Helical contacts between a minibinder and shikimate kinase

A tyrosine, with its broad aromatic ring and hydrogen-bonding hydroxyl, is the most distinctive residue at this site on a shikimate kinase from a marine sediment metagenome. The binder is an 87-residue helical miniprotein. All structures here are models, and every gain or loss in binding is calculated, not measured.

Target sequence: MVISAFCGTGKSYLCEQSFDLKYIEFECWKYDQSEFPSNYVTDVLSRIGEVDIIFVSTNPMSLNLLIKSGVKVILIYPELQLKDEYLSRYINRCSSYDFIKTLSTYWEIWIRESMANKSCQHVVLTQGQYISDVLSQFIKESK

Starting binder: SREAEEARRLAQEIHDRKSALEDAALEAKRKGEAELLIEMLHVLAPIDGFEAADRNRNDLAKLKQMRDSLDQLDARIEKHVAEKAAQ

The two are predicted to dock like this:
């Protein structure tokens, strides 16, 4: 299962819970930017089937290349109206001011980009939800 | 034109007040005042978007709306400071 999750959806919390699931997270900043996104996507492709969940970046360049490469990606993002709830999440986890301001400035643009995506399955989180609240649904429905 | 002159002056006032508000937002973050910080970000983000879009710079009606938002936020901040001082 390959998941692209919006910032603040609880990816780190899920990774810290006691689940029987194995996972890997691929972060764009760890890759040589002169070869990105090809180097990133090559690594992700090499690990498919090794774990239960692969978390990938929301970065459009890497996401689009993954999709073009035939990877089924699930987009997890919040409802558009949850901006203040997510700003509170970022503040409470002590994110930098620049990060919080960036998310405040581009919130609508980035959520609407996810909403407009026609290439992936969408999971839209409602008030108070995290990835962990919807994960069991995917496991049960994935056969 | 006179309207263009007024728009330029108001845009500069808003820019200067935005800079002061960013300093206040950093302080609110440092103090852990999350609700106040979110209210400040509500005003800051539209101003940043306006300043980034060249076609909006002479929109006097939008500039007046942003000044009104700054004035409302200043009143909110004064109330917050007064409430803290009374504790």

The tyrosine is target Y97, on a helix that also presents I100, K101, S104 and T105. A short loop, including S95 and S96, links it to another helix bearing D84, L87, S88 and I91. Binder helix 1 lies against Y97 and the loop, while helix 2 reaches both target helices. Each design makes substitutions in the current lead, initially the starting binder, and is compared with it.

Design 1. I38R+L41M+A45E makes predicted binding much weaker, and no reliable pose emerges. In the lead, these helix 2 residues offer nonpolar surface to the target: I38 to L87, S88 and I91, L41 to K101 and S104, and A45 to T105. Placing charges on this face may be costly, though no substitution can be singled out.

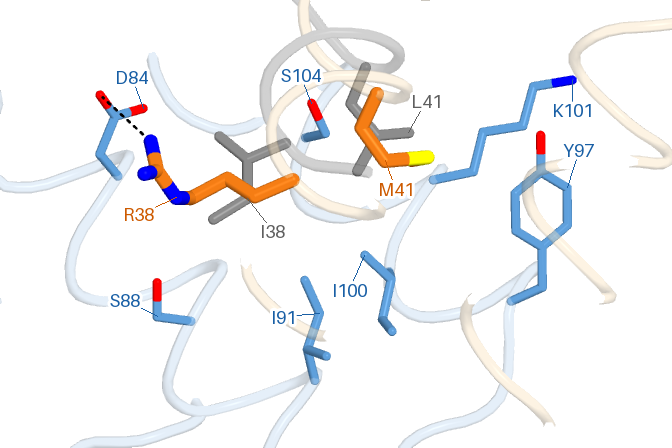
I38R and L41M near target I91, K101 and S104, with old side chains in gray, new ones in orange and target residues in blue. In every panel, a dashed line is a polar contact in that particular model; only those that persist from model to model count as bonds in the text.

Design 2. For E22F+K29Q+D48E, the predicted effect is strongly negative, leaving the binder's placement uncertain. Binder E22 and D48 normally form salt bridges with target K101, and binder K29 hydrogen-bonds to the backbone of target S95. Phenylalanine cannot form a salt bridge, glutamine is uncharged and glutamate lengthens the remaining acid, so several polar contacts are at risk together.

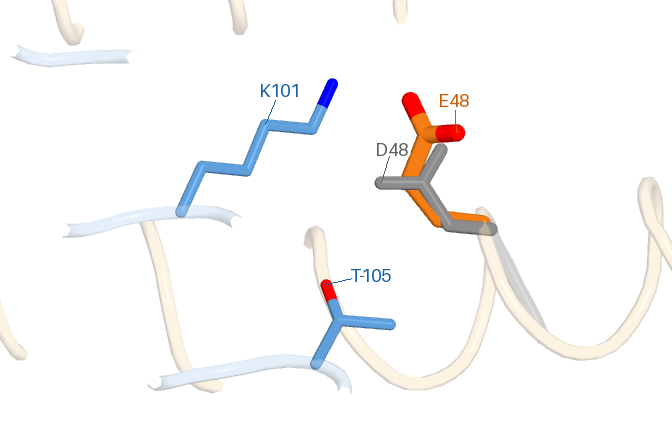
D48E near target K101 and T105, with the variant overlaid on the earlier pose.

Design 3. With L37I alone, predicted binding is much weaker and the complex cannot be modelled with confidence. L37, on helix 2, rests against target I91. Isoleucine is similarly hydrophobic but branches closer to the backbone, which suggests that shape matters here.

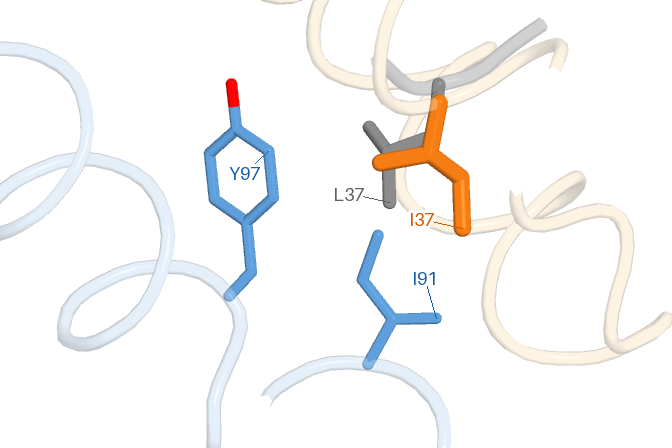
L37I beside target I91 and Y97.

Design 4. L26Y+K29I+A45F has a large negative predicted effect and yields no dependable pose. Aromatic rings replace binder L26, against target Y97, and binder A45, against target T105. Isoleucine also lacks the amine with which K29 bonds to the target loop. Crowding, the missing bond or both could be responsible.

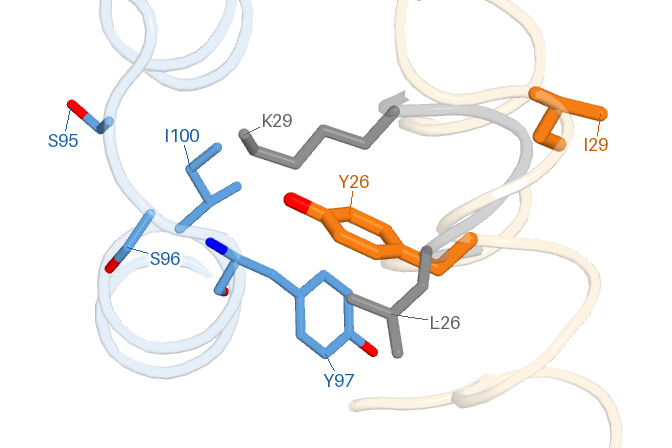
K29I and L26Y near target S95, S96, Y97 and I100, overlaid on the earlier pose.

Design 5. Predicted binding with A34M+I38S+D48W is weaker. The binder shifts, and W48 lies against target Y97, I100 and K101 in place of the old salt bridge. M34 loses steady contact with the target, and S38 only grazes I91. Binder L41 and H42 pick up contacts with I91, but A25 leaves Y97 and K29 loses its bond to S95. The new packing apparently fails to repay these losses.

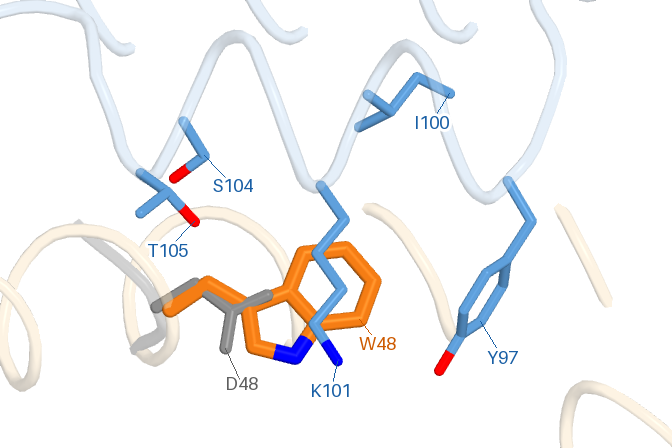
D48W near target Y97, I100 and K101, with the old binder overlaid on the new pose.

Design 6. L37Q+I38L+A45I gives much weaker predicted binding, with no well-defined complex. All lie on helix 2. Glutamine puts a polar amide where leucine met target I91, I38L reshapes the neighboring contact, and isoleucine adds bulk opposite target T105. Their separate effects are unresolved.

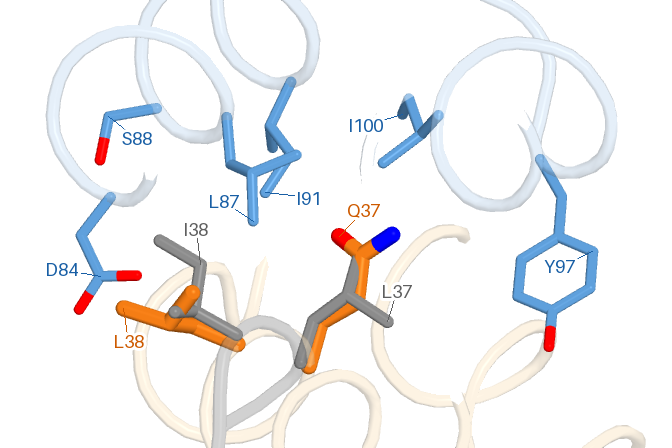
I38L and L37Q near target L87, S88 and I91, overlaid on the earlier pose.

Design 7. For A34T+K64H, the predicted effect is positive, and this becomes the current lead. T34 touches target I91 as alanine did, perhaps filling the space better, while position 64 on helix 3 has no steady target contact before or after. Elsewhere, binder A45 gains packing with target S104 and D48 with K101, although binder K18 comes close to the like-charged K101. Neither substitution is tested alone, so the credit cannot be divided.

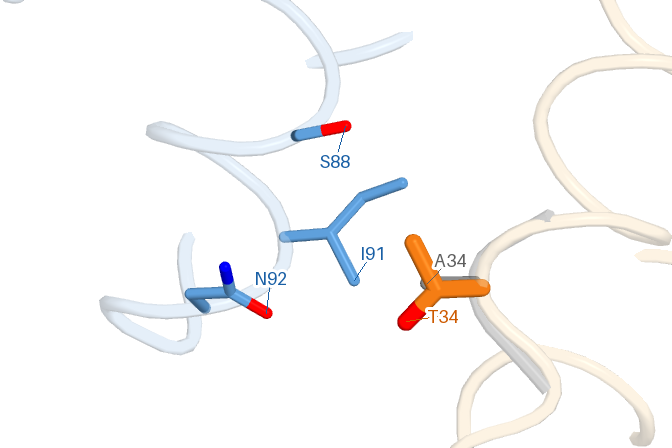
A34T beside target S88, I91 and N92.

Design 8. L26F weakens predicted binding. Both leucine and phenylalanine lie against target Y97 from helix 1, so the contacts do not explain the decline. An aromatic partner for a tyrosine is not automatically an advantage.

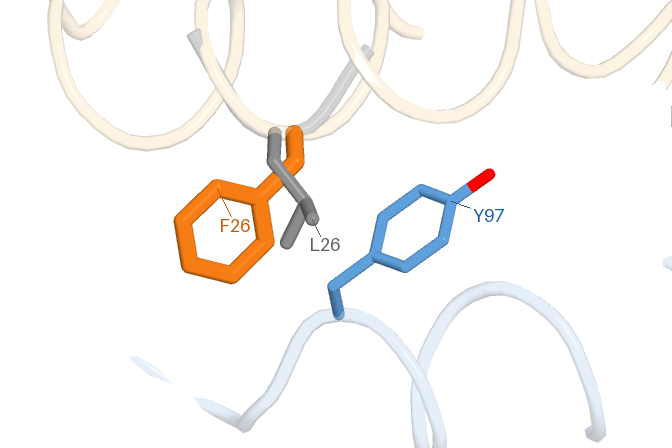
L26F beside target Y97.

Design 9. The predicted effect of K29V+L37V+I38R is strongly negative, and no pose can be trusted. Valine cannot supply K29's hydrogen bond to target S95, and it shortens binder residue 37, which in the current lead touches target Y97 as well as I91. Arginine at 38 might seem a partner for nearby target D84, but no benefit shows in this combination.

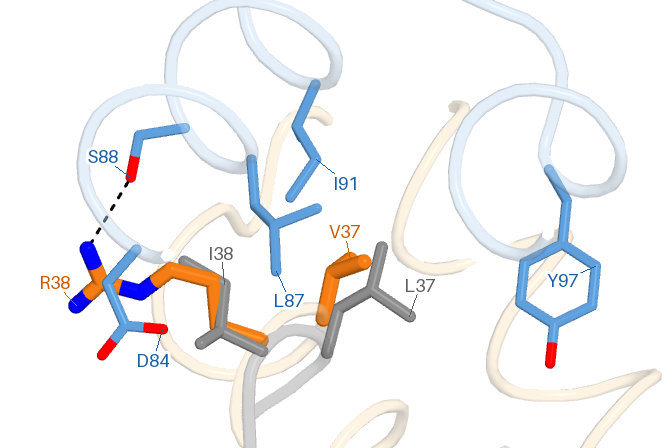
I38R and L37V near target D84, L87, I91 and Y97.

Design 10. With A45F, predicted binding is weaker. Alanine sits against target S104 and T105, whereas the ring meets K101 instead. Binder L41 and D48 lose their packing on that lysine, and K18 is no longer near it. The larger side chain seems to displace useful contacts.

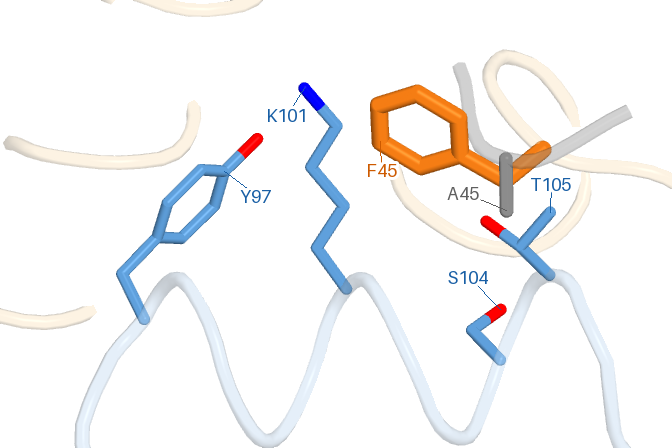
A45F near target K101, S104 and T105.

Design 11. I38L, now on its own, has a negative predicted effect. Leucine keeps target L87 and I91 but loses the contacts isoleucine makes with D84 and S88, and binder K29 comes away from target I100. Isoleucine's branching probably fits this stretch of target helix more fully.

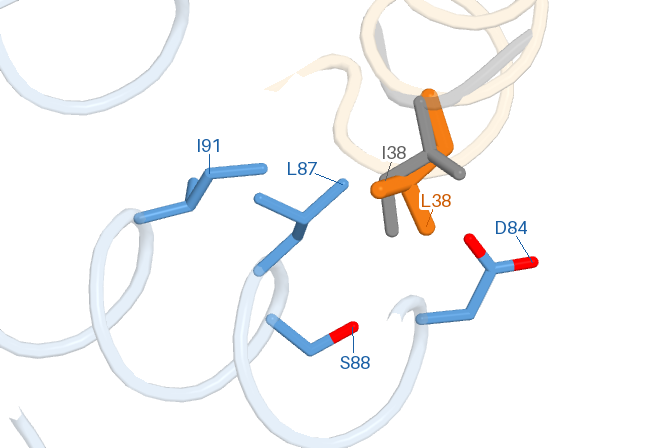
I38L beside target D84, L87, S88 and I91.

Design 12. E22V+I38T+L41Q leaves predicted binding much weaker and the arrangement unresolved. In the lead, binder E22 both pairs with target K101 and hydrogen-bonds to Y97, and valine can do neither. Threonine and glutamine also bring polar groups into the packing against target I91 and K101. Any of these changes could contribute.

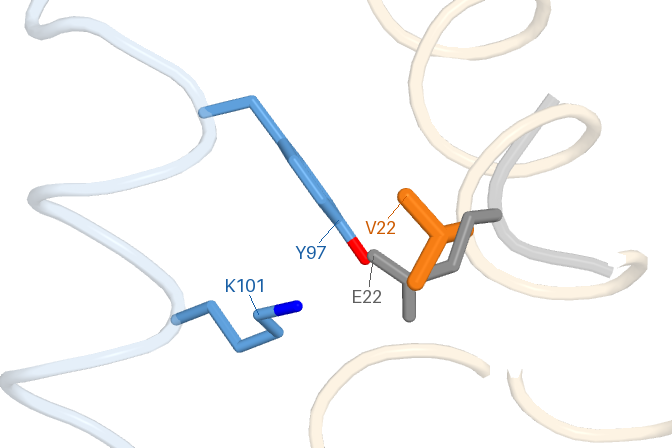
E22V near target Y97 and K101, overlaid on the earlier pose.

Design 13. For K29R, predicted binding is weaker. Arginine keeps the hydrogen bond to the target's S95 backbone, adds one to the C94 backbone and still touches Y97. However, it gives up lysine's packing on S96 and I100, which may be worth more than the extra bond.

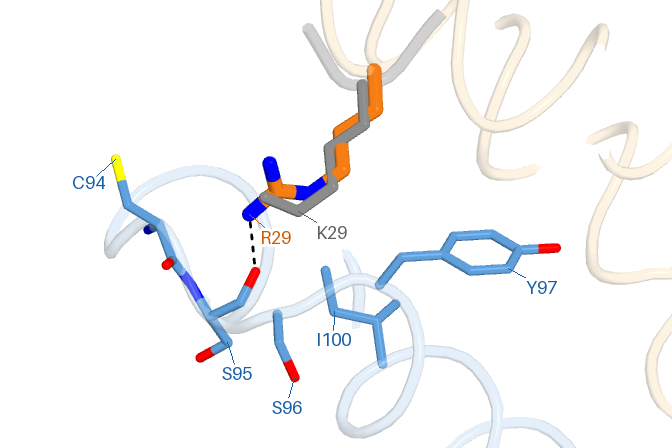
K29R near target C94, S95, S96, Y97 and I100.

Design 14. L26I+L41F has a strongly negative predicted effect. I26 still meets target Y97, and F41 spreads across Y97, I100, K101 and S104, where the lead's leucine packs against K101. Binder D48 loses its packing on K101, and K18 is no longer close to that charge. Broader contact evidently need not mean a better fit, although the ring cannot be blamed alone.

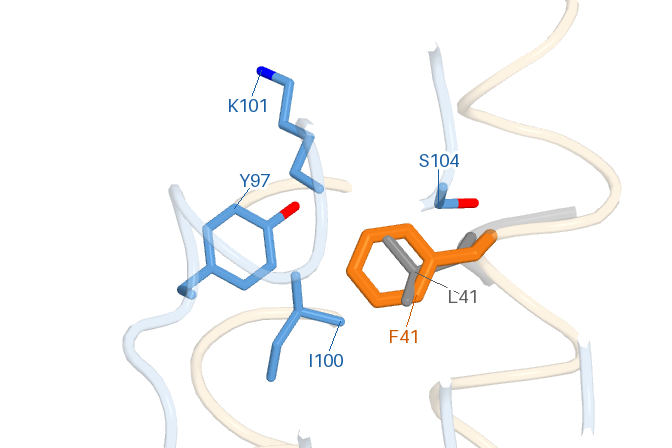
L41F near target Y97, I100, K101 and S104.

Design 15. E22D makes predicted binding stronger and is carried forward. Aspartate retains the hydrogen bond and packing with target Y97 and the salt bridge to K101. The shorter acid may pay less for being held still, but the unchanged contacts do not establish a cause.

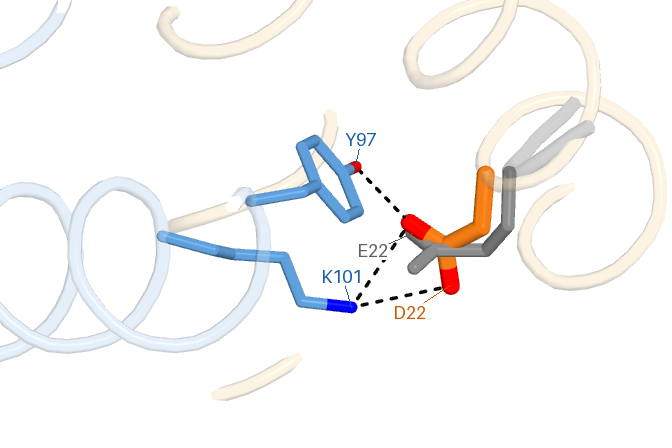
E22D beside target Y97 and K101.

Design 16. With L26K+H42N+G49L, the predicted effect is positive, and all three are kept. K26 lies against target Y97 as leucine did. N42 preserves histidine's hydrogen bond to target D84 and adds one to K83. On helix 2, G49 scarcely reached target T105, whereas L49 covers T105, Y106 and I109. The backbone of binder L41 gains a hydrogen bond to S104, and K18 is no longer near K101, while L37 loses Y97 and A45 loses S104. The added bonds and nonpolar coverage plausibly help, but no substitution is isolated.

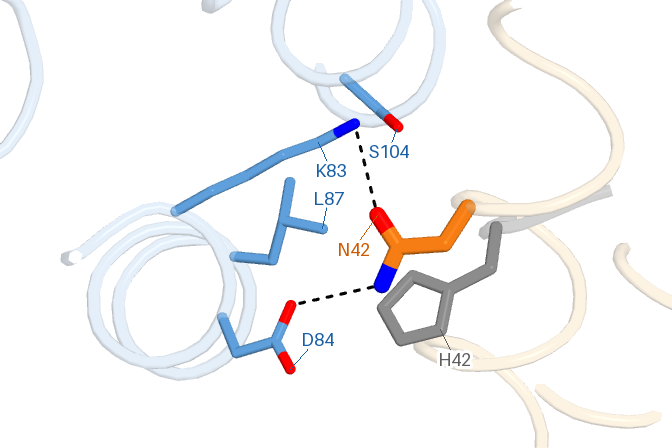
H42N near target K83, D84, L87 and S104.

Design 16 is the best overall, carrying E22D+L26K+A34T+H42N+G49L+K64H. Its interface is modelled with confidence, and its predicted binding is much stronger than that of the starting binder.

Final binder: SREAEEARRLAQEIHDRKSALDDAAKEAKRKGETELLIEMLNVLAPIDLFEAADRNRNDLAKLHQMRDSLDQLDARIEKHVAEKAAQ

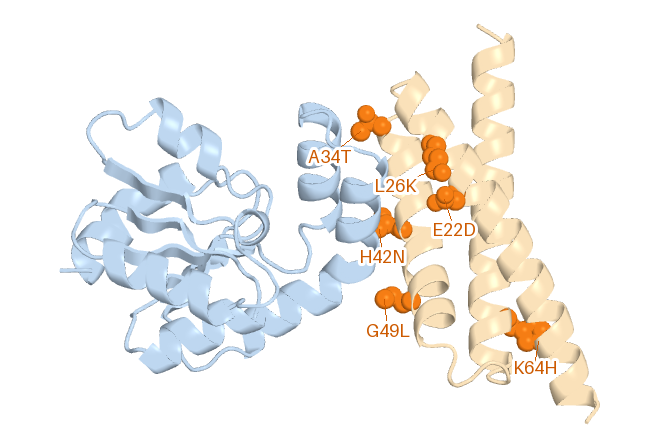
The whole final complex, with the target in pale blue, the binder in pale orange and side chains that differ from the start as orange spheres.

The predictions favor a binder that surrounds target Y97 and K101 with modestly sized side chains. Acids at binder positions 22 and 48 pair with K101, with aspartate preferred over glutamate at 22. A25 and a flexible chain at 26 lie against Y97, while lysine at 29 combines packing with a hydrogen bond to the target loop.

On helix 2, the predictions favor L37 and I38 against target I91, where even exchanging one isomer for the other is unfavorable. They also favor keeping L41 beside K101 and a small residue at 45. Threonine at 34, asparagine at 42 for target K83 and D84, and leucine at 49 for T105, Y106 and I109 are supported only in combination with other substitutions. The changes to avoid on this evidence are phenylalanine at 26 or 45, arginine at 29, and sets of substitutions that strip away the acids or make the hydrophobic center of helix 2 polar.